Scientist: The target is a Fur family transcriptional regulator from unclassified Jatrophihabitans, possibly one domain of it, and the binder is a 74-residue minibinder.
Target sequence: MTPQRQRVMDAVTQLVHATPDQVAEATPDVDLTTVYRTLEVLEQIGMLAHTHLGHGAPSYRLADDDHIHVVCHHCSAVVDAPAGLADDLAARLLDERGFHLDRSHFTVFGTCADCAAGGLHG
Starting binder, our first reference: SEKMREIYREFGEILREALKNDIDVEEFREILEEFAEKAAEILEDEEEAERLEDIVEAAFIFHQWMMRRRRRRQ

The two are predicted to dock like this:
């Protein structure tokens, strides 16, 4: 086992959600190509899953994480919400539109309480 | 390729089963080596061999890491 790949795995776990660039910043001894390759292999064998939290590169997380990700547009904070939070939305989409919500690629964007309160400072 | 996709799937299954049964690091390494030898018999070129090595190494790293998290008892 290479120390470089172990550092990549540690970084992914510590970040909860990690783009390849974030993993590379946490693992300065590992070049970016190695970071991308390791994340791809771990996804291919089913240990990581990816999702898009914005317009950039995909964010990776452990595949056993069954949560919905809620992202603040202002501070980029990610809040893990229980998967059941989307149950009513998914049911209504199916009943009303025949649409099957892809929970593995479902991200909610908005403004967190701290940022909303900060906007009320004035 | 389809055979590489099958290899990815089989390594994922082996890893999941090893974690489920708390197979220790040394025993898991032996299992990985055995499976890798069998997978190598169907490889056609050096690129596939390099991919197999990447898969084996990633599976070993992930298993070791997960076993450490589980043994951090409380």
Which part of the target is the site?

Colleague: Mostly helical surface: Thr2, Arg5, Gln6, Met9, Asp10 and Thr13, then Arg37, Thr38, Val41, Leu42, Gln44 and Ile45. Leu62 sits on a strand, and Met1, Gly46 and Met47 in loops. So it mixes greasy patches with positive charge. Every structure and binding effect we discuss is a model's prediction, not a laboratory result. The starting binder's predicted placement is too uncertain to read contacts from.

Scientist: Take D54M first, in the binder's helix 3. It swaps a negative charge for a flexible, greasy side chain. How does it fare?

Colleague: It is predicted to be damaging, so the starting binder remains the reference. Neither version has a placement firm enough to give contacts. Losing a negative charge against a site containing arginines may be the cost, but that is only an inference.

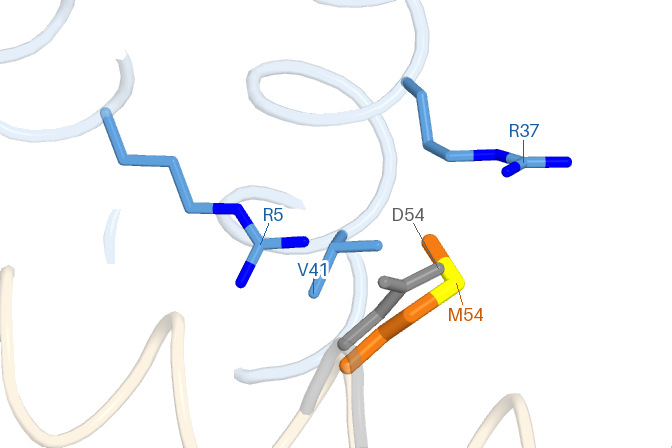
Close-up of D54M, with Arg5, Arg37 and Val41 of the target; the old side chain is gray, the new one orange and the target's residues blue. Throughout, dashed lines are the polar contacts of just the one model drawn; the text goes by what most predictions agree on, which may be fewer bonds.

Scientist: And R68A, near the end of helix 3, which cuts a long, charged side chain down to a methyl group?

Colleague: It is predicted to be tolerated: the design scores about level with the reference, which stays. With no reliable contacts before or after, the model doesn't show why the arginine is dispensable here.

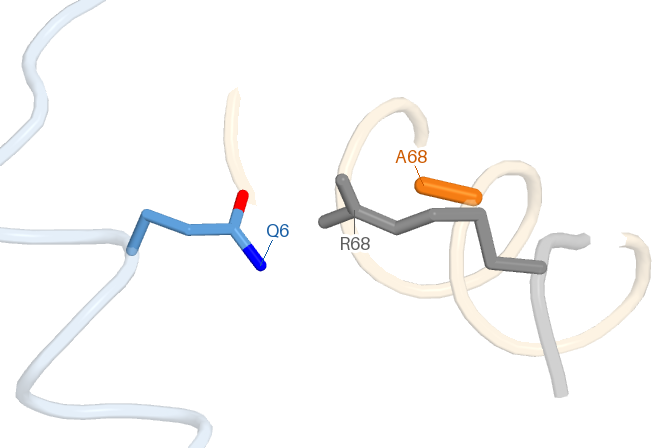
Close-up of R68A, with Gln6 of the target.

Scientist: Next, a pair in helix 3: E57Y and F62M. One trades an acid for an aromatic ring, the other a ring for a flexible thioether chain.

Colleague: The predicted effect is negative, and the reference is unchanged. Again the placements are too unsure to explain it, and the two mutations come together, so neither can be singled out.

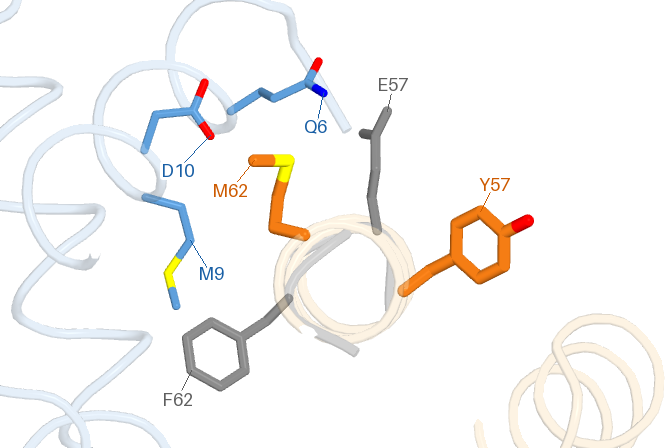
Close-up of E57Y and F62M, with Gln6, Met9 and Asp10 of the target and the old binder laid onto the new pose.

Scientist: What about D54R with E57M? That removes two acids from helix 3 and adds a base.

Colleague: This design scores below the reference, which we keep. Contacts can't be read, but putting positive charge where there was negative may suit an arginine-bearing site poorly. The share of each mutation is unknown.

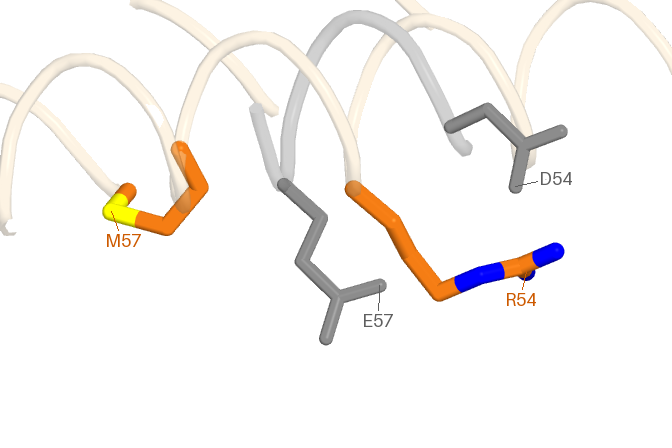
Close-up of D54R and E57M, with the old binder laid onto the new pose and no target residue close enough to be drawn.

Scientist: Now A58I, also in helix 3, where a small methyl group becomes a branched, greasy side chain.

Colleague: It is predicted to be advantageous, and the binder with Ile58 becomes the reference. The placement is now clear enough to show Ile58 against the target's Arg5, Thr38, Val41 and Leu42. The likely reason is that the larger side chain buries more greasy surface against Val41 and Leu42 than alanine could.

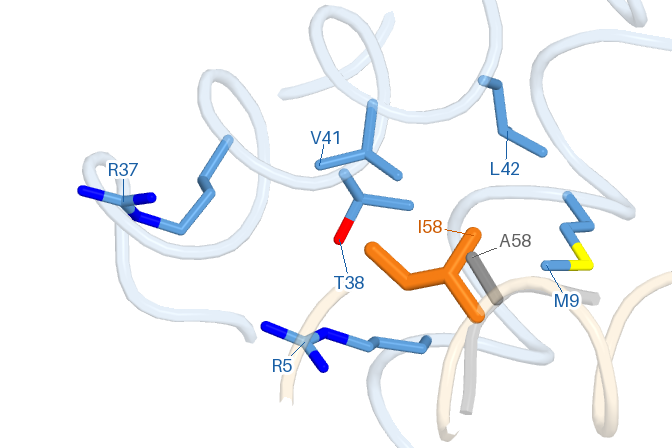
Close-up of A58I, with Arg5, Met9, Arg37, Thr38, Val41 and Leu42 of the target.

Scientist: On that new reference, consider E57P with F62Q: a proline within helix 3, and a polar amide in place of a ring.

Colleague: The modelled interface deteriorates badly, so the reference holds. Before, Glu57 forms a salt bridge with the target's Arg5, while Phe62 nestles among Met9, Leu42, Met47 and Leu62. Afterwards neither position has a dependable contact. Proline fits poorly inside a helix and glutamine is polar where the neighbours are greasy; either could contribute, and this design can't separate them.

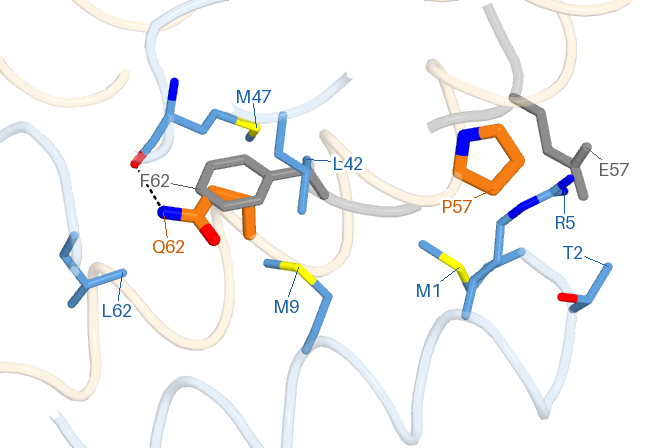
Close-up of E57P and F62Q, with Met1, Thr2, Arg5, Met9, Leu42, Met47 and Leu62 of the target.

Scientist: L15V and R51K are both conservative. Leu15 is in helix 1, Arg51 in helix 3. What happens?

Colleague: The pair is predicted to be neutral, and the reference stays. Val15 still touches the target's Met47, as Leu15 did. Arg51 lies near Arg37, a like charge, and Lys51 has only a marginal contact there. Elsewhere, Phe11 gains Ile45 and Ile55 gains Val41, while Ile61 loses Gln6. Keeping the greasy character at 15 and the charge at 51 probably explains the small net change.

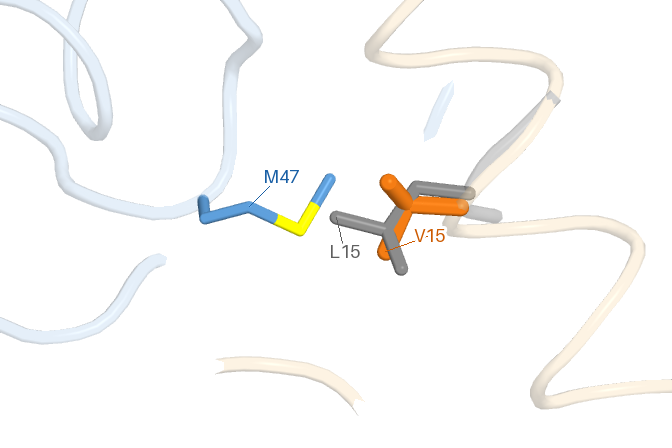
Close-up of L15V, with Met47 of the target and the old binder laid onto the new pose.

Scientist: Then I58V, which trims one carbon from the side chain at 58.

Colleague: No real change is expected in affinity, so Ile58 remains in the reference. Val58 meets the same four target residues: Arg5, Thr38, Val41 and Leu42. Both side chains are branched and greasy, which seems to be enough here.

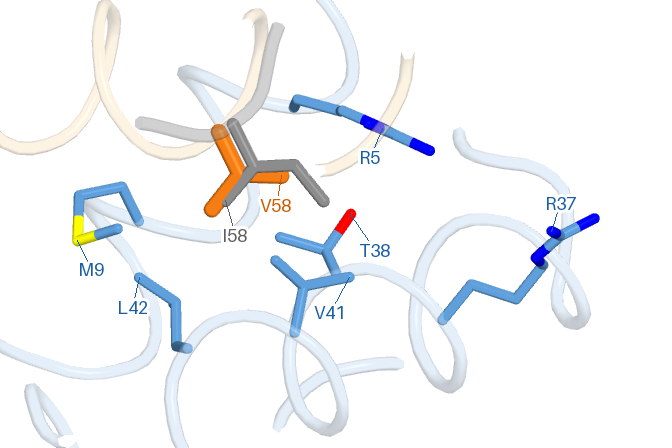
Close-up of I58V, with Arg5, Met9, Arg37, Thr38, Val41 and Leu42 of the target.

Scientist: Suppose L15K joins E57S. Helix 1 gains a positive charge and helix 3 loses a negative one.

Colleague: Together they are expected to reduce affinity sharply, and the reference is kept. Leu15's contact with Met47 and Glu57's salt bridge with Arg5 both vanish from the confident picture. Lysine is a poor match for a greasy methionine, and serine has no charge to offer Arg5, but the damage can't be divided between them.

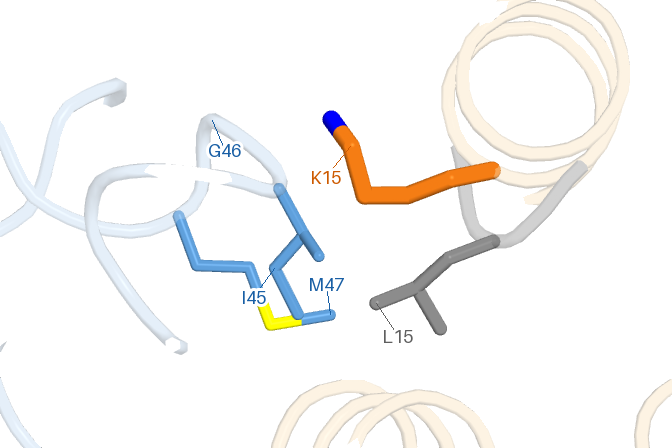
Close-up of L15K, with Ile45, Gly46 and Met47 of the target.

Scientist: R51M, alone, removes the positive charge near the target's Arg37. Does the model respond?

Colleague: Hardly: the design scores level with the reference, which carries on. The like charges are no longer close, but Met51 finds no lasting contact of its own. Relief from repulsion, if any, seems too small to matter.

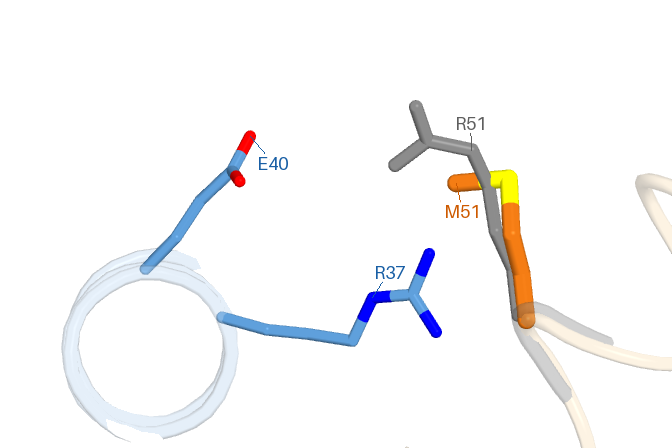
Close-up of R51M, with Arg37 and Glu40 of the target.

Scientist: D54E comes with M66E, both in helix 3. The first keeps its charge on a longer side chain; the second turns a greasy residue acidic.

Colleague: The modelled interface improves greatly, and this double mutant becomes the reference. Asp54 had salt bridges with the target's Arg5 and Arg37. Glu54 keeps only the one with Arg37, but also lies against Arg37 and Val41. Tyr8 gains a hydrogen bond to Gln44, while Ile58 loses Thr38. Position 66 has no stable target contact before or after. The longer acid's added reach may help, but with no single mutant the credit stays open.

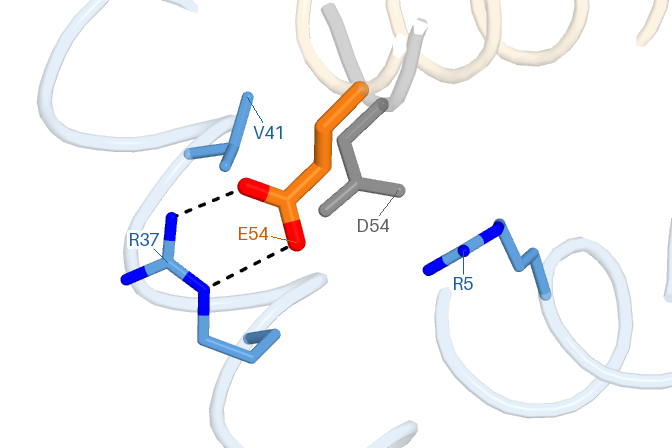
Close-up of D54E, with Arg5, Arg37 and Val41 of the target.

Scientist: The opposite kind of swap is E57D, which shortens the acid at 57. What does that do to the new reference?

Colleague: It is predicted to be damaging, and Glu57 stays. The salt bridge with the target's Arg5 fades to a marginal contact. Tyr8 picks up Val41, but Glu54 loses Val41 and Trp65 loses Gln6. The charge is unchanged, so the shorter side chain is the likely problem.

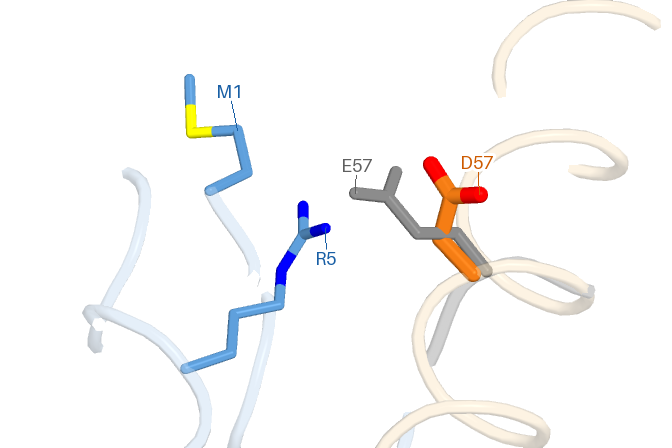
Close-up of E57D, with Met1 and Arg5 of the target.

Scientist: F62L keeps position 62 greasy but removes the aromatic ring. Is that enough?

Colleague: No, it scores far below the reference, which is retained. Phe62 fills a spot among the target's Met9, Leu42, Met47 and Leu62; with Leu62 in the binder, no trustworthy contact remains. As this mutation stands alone, the loss belongs to it, probably because leucine is smaller and lacks the ring.

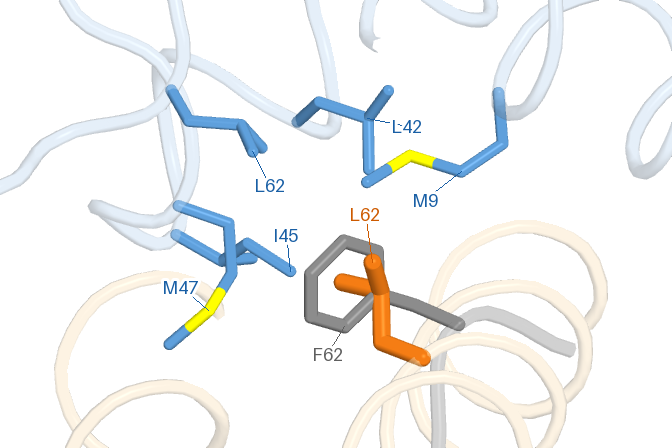
Close-up of F62L, with Met9, Leu42, Ile45, Met47 and Leu62 of the target.

Scientist: And I58K, a long, positively charged side chain at 58?

Colleague: The predicted effect is strongly negative, so the reference stands. Ile58 rests against the target's Arg5, Val41 and Leu42, and Lys58 has no reliable contact. A positive charge beside Arg5 and two greasy residues is a likely mismatch.

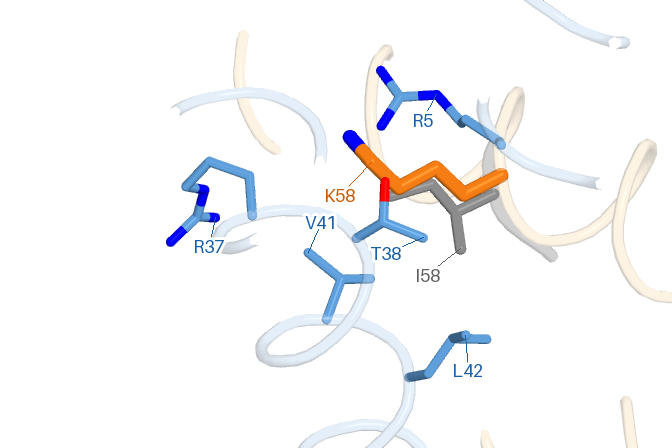
Close-up of I58K, with Arg5, Arg37, Thr38, Val41 and Leu42 of the target and the variant laid onto the earlier design's pose.

Scientist: A59M and F62H enlarge one helix 3 side chain and replace another with a more polar ring.

Colleague: This design is predicted to be severely damaging, and the reference remains. Ala59 has only a slight contact with the target's Ile45, whereas Phe62 has its full greasy surroundings; neither replacement shows a dependable contact. Histidine's polarity may hurt, though Met59 could share the blame.

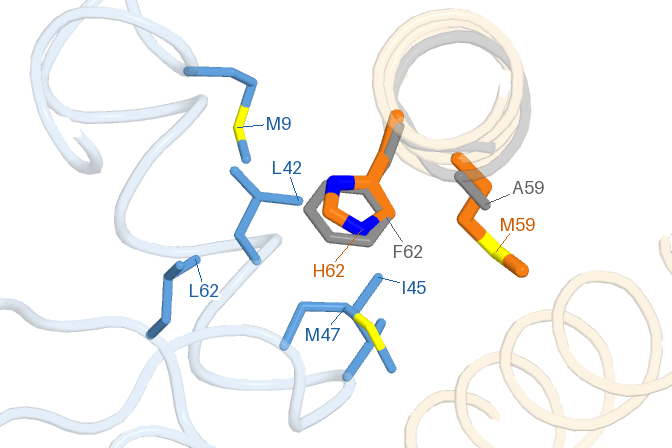
Close-up of A59M and F62H, with Met9, Leu42, Ile45, Met47 and Leu62 of the target.

Scientist: Y8L in helix 1 with I61S in helix 3: one loses a hydroxyl and a ring, the other most of its greasy bulk.

Colleague: The pair is expected to reduce affinity heavily, so the reference is unchanged. Leu8 still touches the target's Gln44 and Ile45 but loses the hydrogen bond to Gln44. Ile61 contacts Thr2, Arg5, Gln6 and Met9; Ser61 keeps only Arg5. Glu54 also loses Val41. New hydrogen bonds from Arg16 to the backbone of Gly46 and from Arg51 to Gln44, plus Ile55 against Val41, don't make up for this. Lost greasy contact at 61 is a plausible cause, but the two mutations aren't separated.

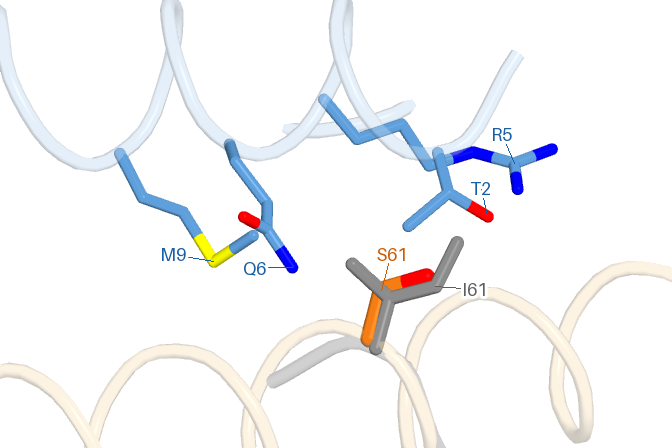
Close-up of I61S, with Thr2, Arg5, Gln6 and Met9 of the target.

Scientist: So which design finishes as the best?

Colleague: The one carrying A58I, D54E and M66E, which is predicted to be far better than the starting binder and has a confident modelled interface.
Final binder: SEKMREIYREFGEILREALKNDIDVEEFREILEEFAEKAAEILEDEEEAERLEEIVEIAFIFHQWEMRRRRRRQ

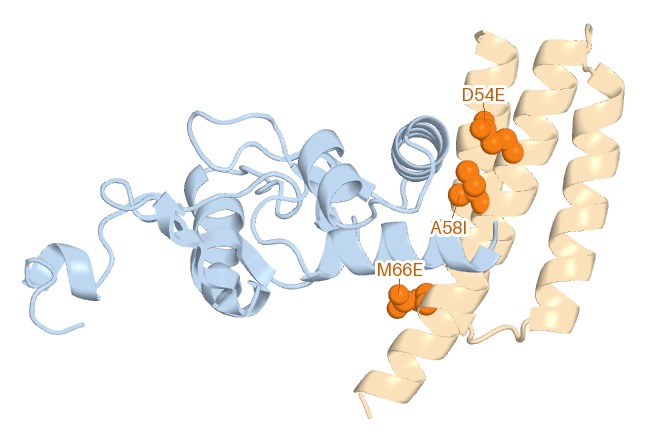
The whole final complex, with the target pale blue, the binder pale orange and the side chains that differ from the start as orange spheres.

Scientist: What does this target want from a binder?

Colleague: The predictions favor a helix 3 that pairs greasy side chains with well-placed acids. Position 62 carries much of the interface and wants phenylalanine: leucine alone fails badly, and methionine, glutamine and histidine all sit in losing pairs. Position 58 wants a branched, greasy side chain, isoleucine or valine, and not lysine.

For charge, keep glutamate at 57 to meet the target's Arg5; even aspartate falls short. An acid also suits 54, facing Arg37. Glutamate looks promising there, though its gain came together with M66E.

Less certain are Ile61 and Tyr8, which were changed only as a pair. Leu15 can probably become valine, while lysine there is suspect. Trp65 touches Gln6, Met9, Thr13 and Leu62 and hydrogen-bonds to Asp10, so it looks worth keeping, though no design tests it.

Arg51 seems free to change. Arg68 hydrogen-bonds to Gln6 in the final model, yet its loss was tolerated in the starting binder. Above all, avoid putting positive or polar groups against the greasy patch, or giving up the acids that face the arginines.